# Side-chain variants of a nanobody against a PEBP family protein

A loop tryptophan, directly preceded by two aspartates, is the most distinctive residue of this site on the target, a PEBP family protein. A glycine-rich stretch follows it, and several prolines and a second tryptophan lie nearby. The binder is a 124-residue nanobody. All structures and binding outcomes described here are computed rather than measured.

Target sequence: MSLDRPEHPDPYSLLPQVPSLQVTSESFSDGDALPDAQVFDDWGMTGGNTSPQLSWSGAPEGTTSYIVTCFDPDAPTPSGWWHWLLVGLPADTTSLPAGAGSGTDLPEGAFQVRNDFGNKRYDGAAPPAGDGPHRYMFAVQAIGGEPLGLDDSASAAATMGTAVGQILARGVITATFEVPAS

Starting nanobody sequence: EVQLVESGGGVVQPGGSLRLSCAASGFTVSEIKMYWYRQAAGIERELIASISARGTTEYVDSVKGRFTISRDNSENTMYLQMNSLRAEDTGLYYCTARRMDPDSRNYFDIIEYWGQGTLVTVSS

Structure prediction before any mutation:
């Protein structure tokens, strides 16, 4: 049975447009293959299951917090696949070390919501064999205004839907990963 | 055919030690993430330790410092060294591994392999 389907449009192009943040990573450059460290370590995958280092700049005046996510729009579901959602980073945050998505040592007030693997952490790439390259889009989103009123019991969709009107800026850095057909 | 066979269980006094073995066939123990679970009577099965293909180990808090997971590629066997055993460690211990079905394109077409378990009884 084939999973052939049209290429998903850029999911952020489907949202209200906001100013850009500059996002870089010591782990990879935008458009690169995702390093093994960022690949899933279960289901037969042999990666490191470690979130990438991220740095950002250019947050607008009025930024009160950040959300950092990893989203695969190419997953064969109507809703993609959320790999990571880290909410409530303080406004003075400008970087995350590799491994920040492990669920330990988060800044005060920050928390992770359940990803589509069911864990409150980063879980790495695990695309189907033979499905071609998937995009792993790491987004940093500057949040303004009143506190969002979220805690770690929110779904991925509820988290992003609650934040959507308060996003002041977004930066995205993308890597790709593919499991060859067997 | 993939098989996992646990052994090494038995009756031990509190404070004692046991080493459990999980002999694998049909795959190499170093090529897949493997787990130890245990199940006490009337309780859901709980994960206690894992070792990734890369050798990264994780433990639940209740066994950290007392249990050590390891593997021996030449014997194709995973081990659980259990020290300082407590009554609460009593239960049926399983090893397990899982992978995507290589012939399927579904995200959730996961093949799970389980042994039949080995019983550990900690009693005074």

Residues are numbered sequentially along each chain, not by an antibody scheme. In the starting model, binder Arg98, Met100, Phe108 and Ile110, all in CDR3, gather around target Trp43. Binder Lys33 forms a salt bridge with target Asp41, while binder Tyr35 and Arg98 engage target Asp42. CDR2 lies along the target from Thr46 to Gly48. Each variant is made from and compared with the working design, the best sequence up to that point.

(1) Y107F is predicted to be neutral for binding. In CDR3, Tyr107 rests against target Ala75, Pro76, Trp81, Pro127 and Pro128, whereas phenylalanine keeps only Pro128. Binder Arg54 also loses its packing against target Thr46. The hydroxyl and the broader footprint of tyrosine thus appear to add little. The starting sequence remains the working design.

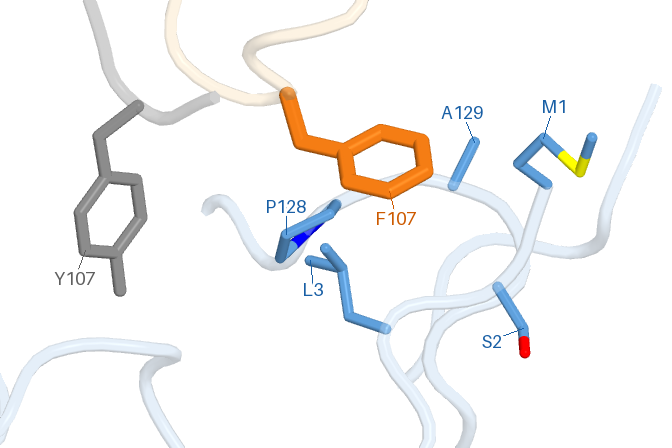
Y107F near target Met1, Leu3 and Pro128, with the old binder laid onto the new pose, the old side chain gray, the new one orange and target residues blue. These views use one predicted model apiece and draw its polar contacts as dashes; the text counts only contacts that most of the models share.

(2) The M100R variant is predicted to bind more strongly than the working design. Met100, in CDR3, lies against target Trp43 and Ala126 and shares a backbone hydrogen bond with Trp43. Arginine preserves the Trp43 interactions and adds hydrogen bonds to the backbone of target Ala126 and Pro127. It probably suits this position because its aliphatic stem can cover the tryptophan while its guanidinium reaches carbonyl oxygens. M100R is carried forward.

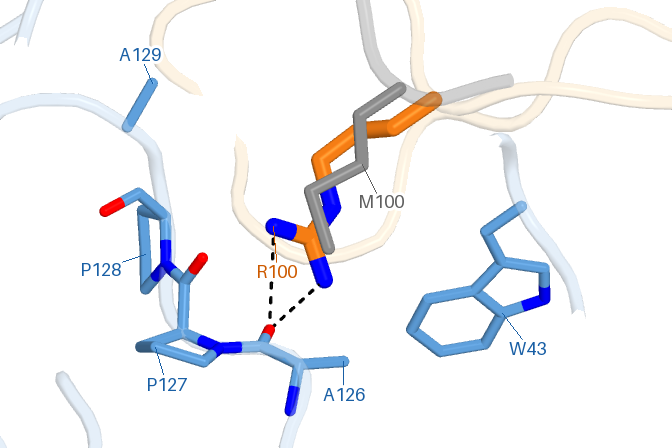
M100R with target Trp43, Ala126, Pro127 and Pro128.

(3) With S52N, modelled binding stays put. Ser52, in CDR2, only grazes target Asp41, while asparagine packs against it and donates a hydrogen bond. The new bond may merely repay the cost of stripping water from the polar groups. The change is not retained.

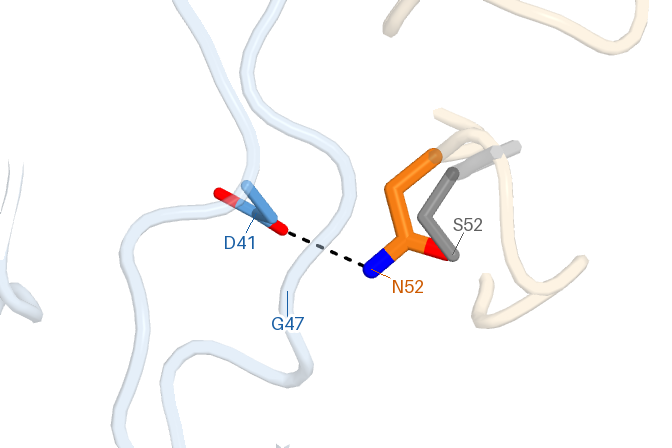
S52N beside target Asp41 and Gly47.

(4) Relative to the working design, R100L lowers predicted affinity. Leucine keeps the packing and backbone hydrogen bond with target Trp43, but its side chain cannot bond to the backbone of target Ala126 and Pro127. Like methionine, it offers a nonpolar surface without a donor, which suggests that the advantage of arginine lies in its polar tip. Binder Arg100 stays.

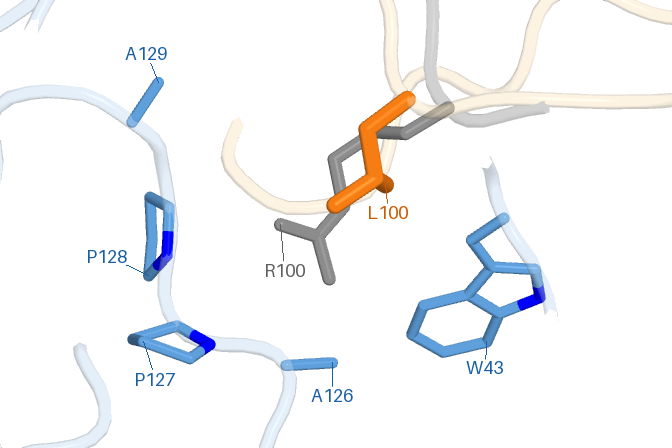
R100L with target Trp43, Ala126 and Pro127.

(5) The computed effect of R99E+R100L+R105Y, all in CDR3, is unfavorable for binding. Before and after, binder position 99 only brushes target Trp43 and Gly44, as position 105 does target Met1. Leu100 again forfeits the hydrogen bonds to target Ala126 and Pro127, and binder Arg98 loses a backbone hydrogen bond it makes with target Gly44 in the working design. R100L is unfavorable alone and could explain the result; the effects of the other two changes cannot be separated. None is kept.

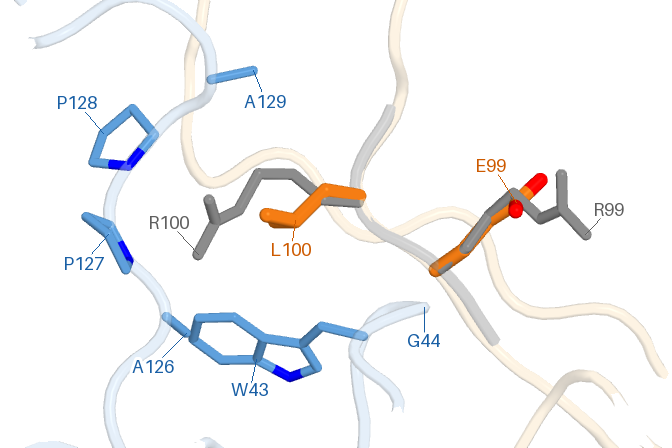
R99E+R100L with target Trp43, Gly44, Ala126 and Pro127.

(6) The I32V variant is expected to bind less strongly than the working design. Ile32, in CDR1, makes marginal contact with target Gly44, and the shorter valine has no stable contact with the target. Binder Arg98 also loses its packing against target Asp42 and its backbone bond with Gly44. So light a direct contact explains little, and the effect may be indirect, through support of neighboring binder residues. Isoleucine is retained.

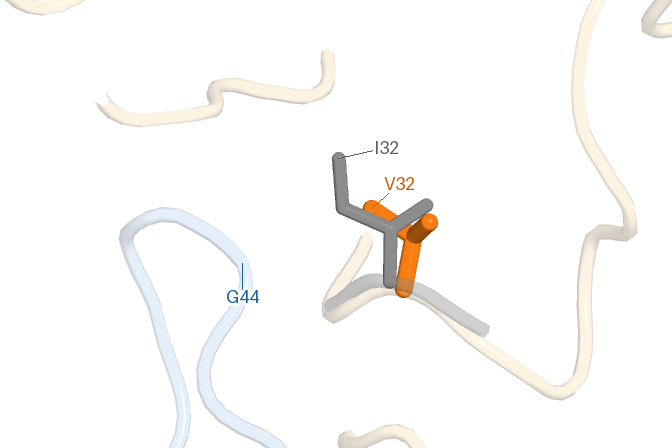
I32V near target Gly44.

(7) With I110A, predicted binding goes down sharply. Ile110, in CDR3, packs against target Trp43, which alanine no longer reaches. Binder Tyr35 and Arg98 also lose their packing against target Asp42. A bulky hydrophobic side chain here seems both to cover the indole ring and to keep the adjacent polar contacts seated. The change is discarded.

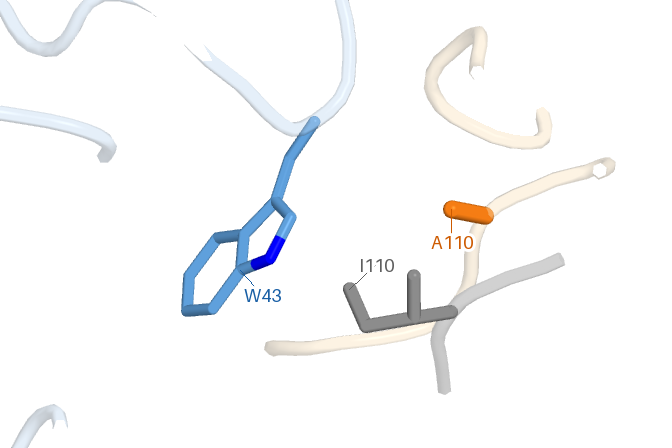
I110A beside target Trp43.

(8) With the working design as the baseline, K33R lowers computed affinity. Lys33, in CDR1, lies against target Asp41 and Asp42 and forms a salt bridge with Asp41. Arginine keeps all of this and adds a hydrogen bond to the Asp41 backbone, so the contacts do not explain the decline. Lysine stays.

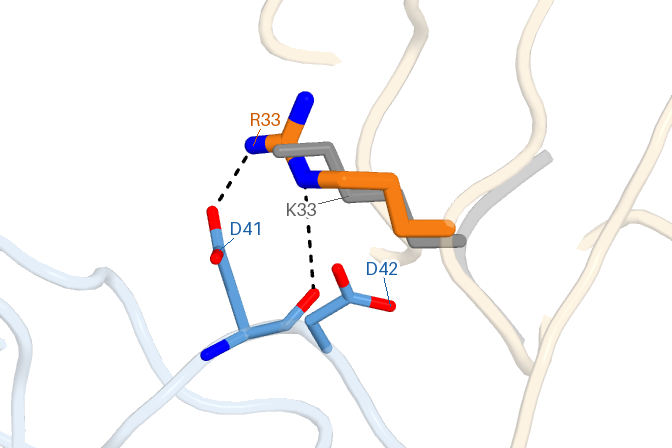
K33R with target Asp41 and Asp42.

(9) S104P is neutral for modelled binding. Ser104, in CDR3, has no persistent target contact, and proline just reaches target Leu3 and Ala129. Meanwhile, binder Phe108 trades its packing against target Trp43 for Thr77. Proline may reshape the loop with no net benefit, and the working design is unchanged.

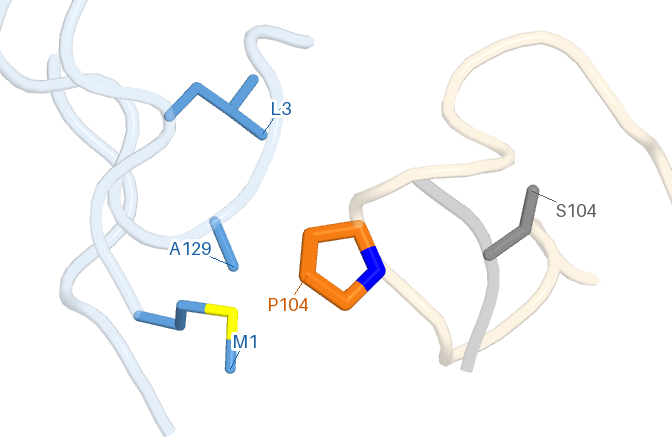
S104P near target Met1, Leu3 and Ala129, with the old binder laid onto the new pose.

(10) The R105N variant is predicted to bind about as strongly as the working design. Arg105, in CDR3, skims target Met1, and asparagine touches target Ser2 and Leu3 just as lightly. Neither length nor positive charge appears to matter much beside the target's N-terminus. The change is set aside.

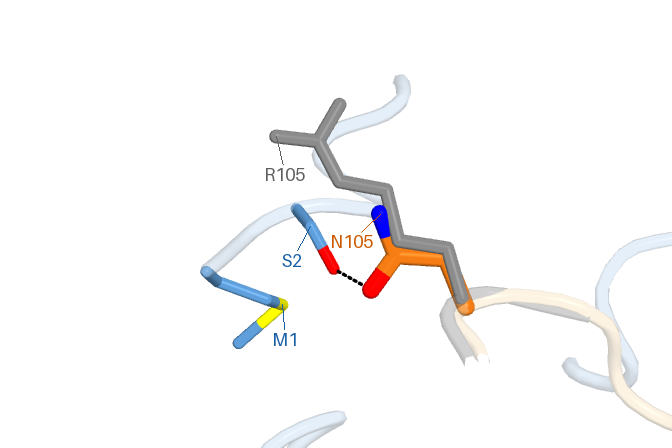
R105N near target Met1 and Ser2.

(11) With R98G, computed binding goes down. Arg98, in CDR3, packs against target Asp42, forms a salt bridge with it and shares a backbone hydrogen bond with target Gly44. Glycine leaves only glancing contacts with target Asp42, Trp43 and Gly44. Loss of the charge pair is a likely cause, perhaps compounded by a more flexible backbone. Arginine is kept.

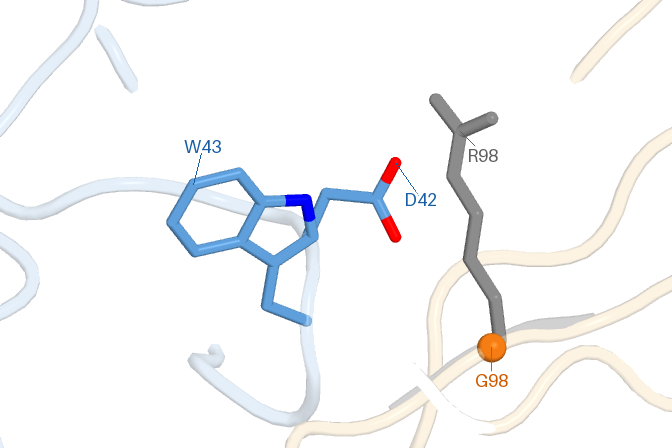
R98G with target Asp42 and Trp43.

(12) Against the working design, I32L+S52N+Y107H raises predicted affinity. In CDR1, Leu32 grazes target Gly44 as isoleucine does. In CDR2, Asn52 again gains packing and a hydrogen bond with target Asp41. In CDR3, His107 keeps the contact with target Pro128 but gives up Pro76 and Trp81. Elsewhere, binder Arg100 gains packing against target Ala126, and binder Arg98 loses its backbone bond with target Gly44, which therefore seems dispensable. S52N alone is neutral and the other changes are not tested singly, so no one change can be credited. All three are carried forward.

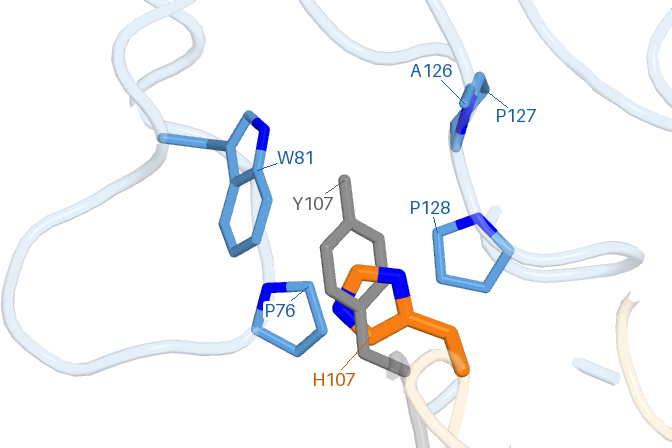
Y107H with target Pro76, Trp81 and Pro128.

(13) The expected effect of D103S on binding is neutral. Neither aspartate nor serine at this CDR3 position holds a contact with the target, which probably explains why removing the charge makes little difference. The working design keeps Asp103.

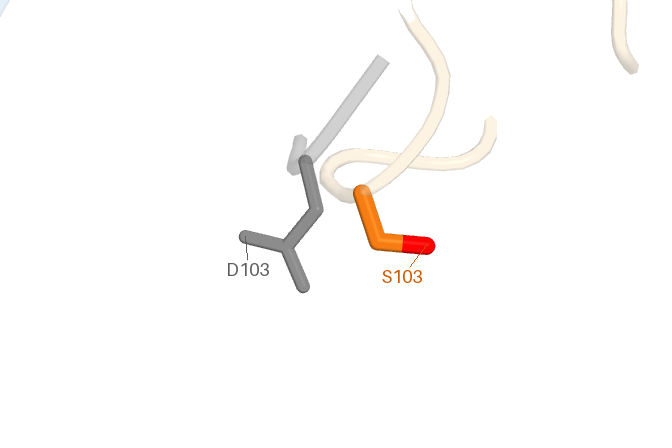
D103S, with no target residue close enough to be drawn.

(14) The H107P variant is modelled to bind more strongly than the working design. Histidine at this CDR3 position packs against target Pro128; proline keeps that contact and adds target Leu3, although binder Arg100 loses its packing against target Ala126. The compact nonpolar ring may fit these aliphatic neighbors better, and it may also stiffen the loop. H107P is carried forward.

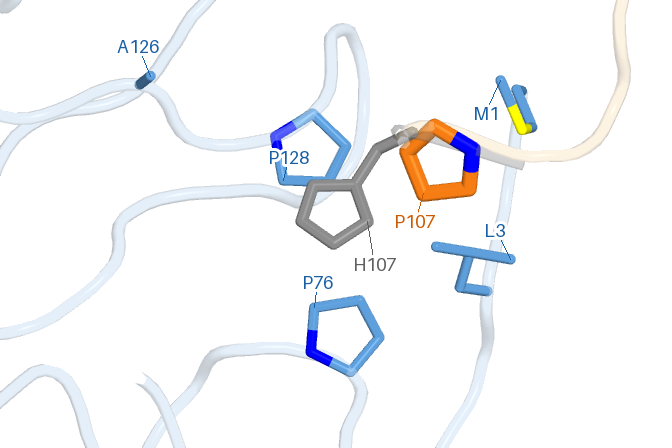
H107P with target Leu3, Pro76, Ala126 and Pro128.

(15) With R54K, predicted binding holds level. Arg54, in CDR2, forms a hydrogen bond to the backbone of target Thr46 and lies across Gly47 and Gly48. Lysine does the same and adds a salt bridge with target Asp36, in a helix. Competition from water may leave this extra charge pair with little net value. The change is not adopted.

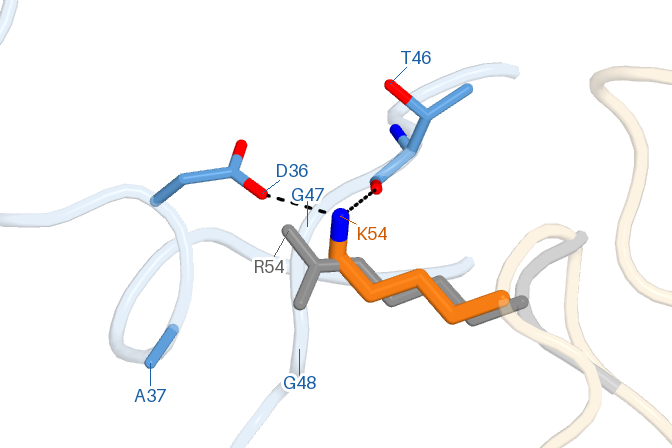
R54K with target Asp36, Thr46, Gly47 and Gly48.

The best design overall is variant 14, which carries I32L+S52N+M100R+Y107P relative to the start. Its predicted binding is far stronger than that of the starting nanobody, and its interface is modelled with confidence.

Final nanobody sequence: EVQLVESGGGVVQPGGSLRLSCAASGFTVSELKMYWYRQAAGIERELIASINARGTTEYVDSVKGRFTISRDNSENTMYLQMNSLRAEDTGLYYCTARRRDPDSRNPFDIIEYWGQGTLVTVSS

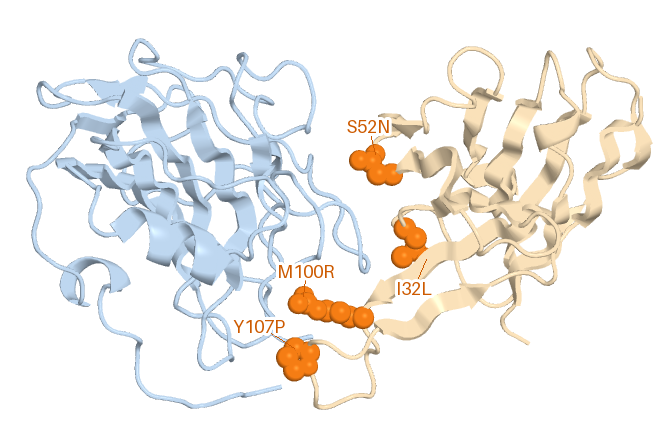
The whole final complex, with the target pale blue, the binder pale orange and the side chains that differ from the start shown as orange spheres.

The predictions favor a binder that encloses target Trp43 and satisfies the polar groups around it. Binder position 110 calls for hydrophobic bulk, as in isoleucine, which joins binder Phe108 against the tryptophan. Position 100 does best with arginine, which both covers Trp43 and donates hydrogen bonds to the backbone of target Ala126 and Pro127. Target Asp41 and Asp42 are best matched by the positive charges of binder Lys33 and Arg98, accompanied by hydrogen bonds from binder Tyr35 and Asn52. At binder position 107, proline against target Leu3 and Pro128 is favored, and an aromatic ring appears unnecessary. Position 32 accommodates isoleucine or, in the combination tested, leucine.

The predictions disfavor shrinking binder Ile110 to alanine above all. They also weigh against removing the Arg98 side chain, placing a purely nonpolar residue at 100, shortening position 32 to valine and exchanging Lys33 for arginine. The single changes tested at binder positions 52, 54, 103, 104 and 105 make little difference, so an added hydrogen bond or salt bridge does not by itself imply stronger predicted binding.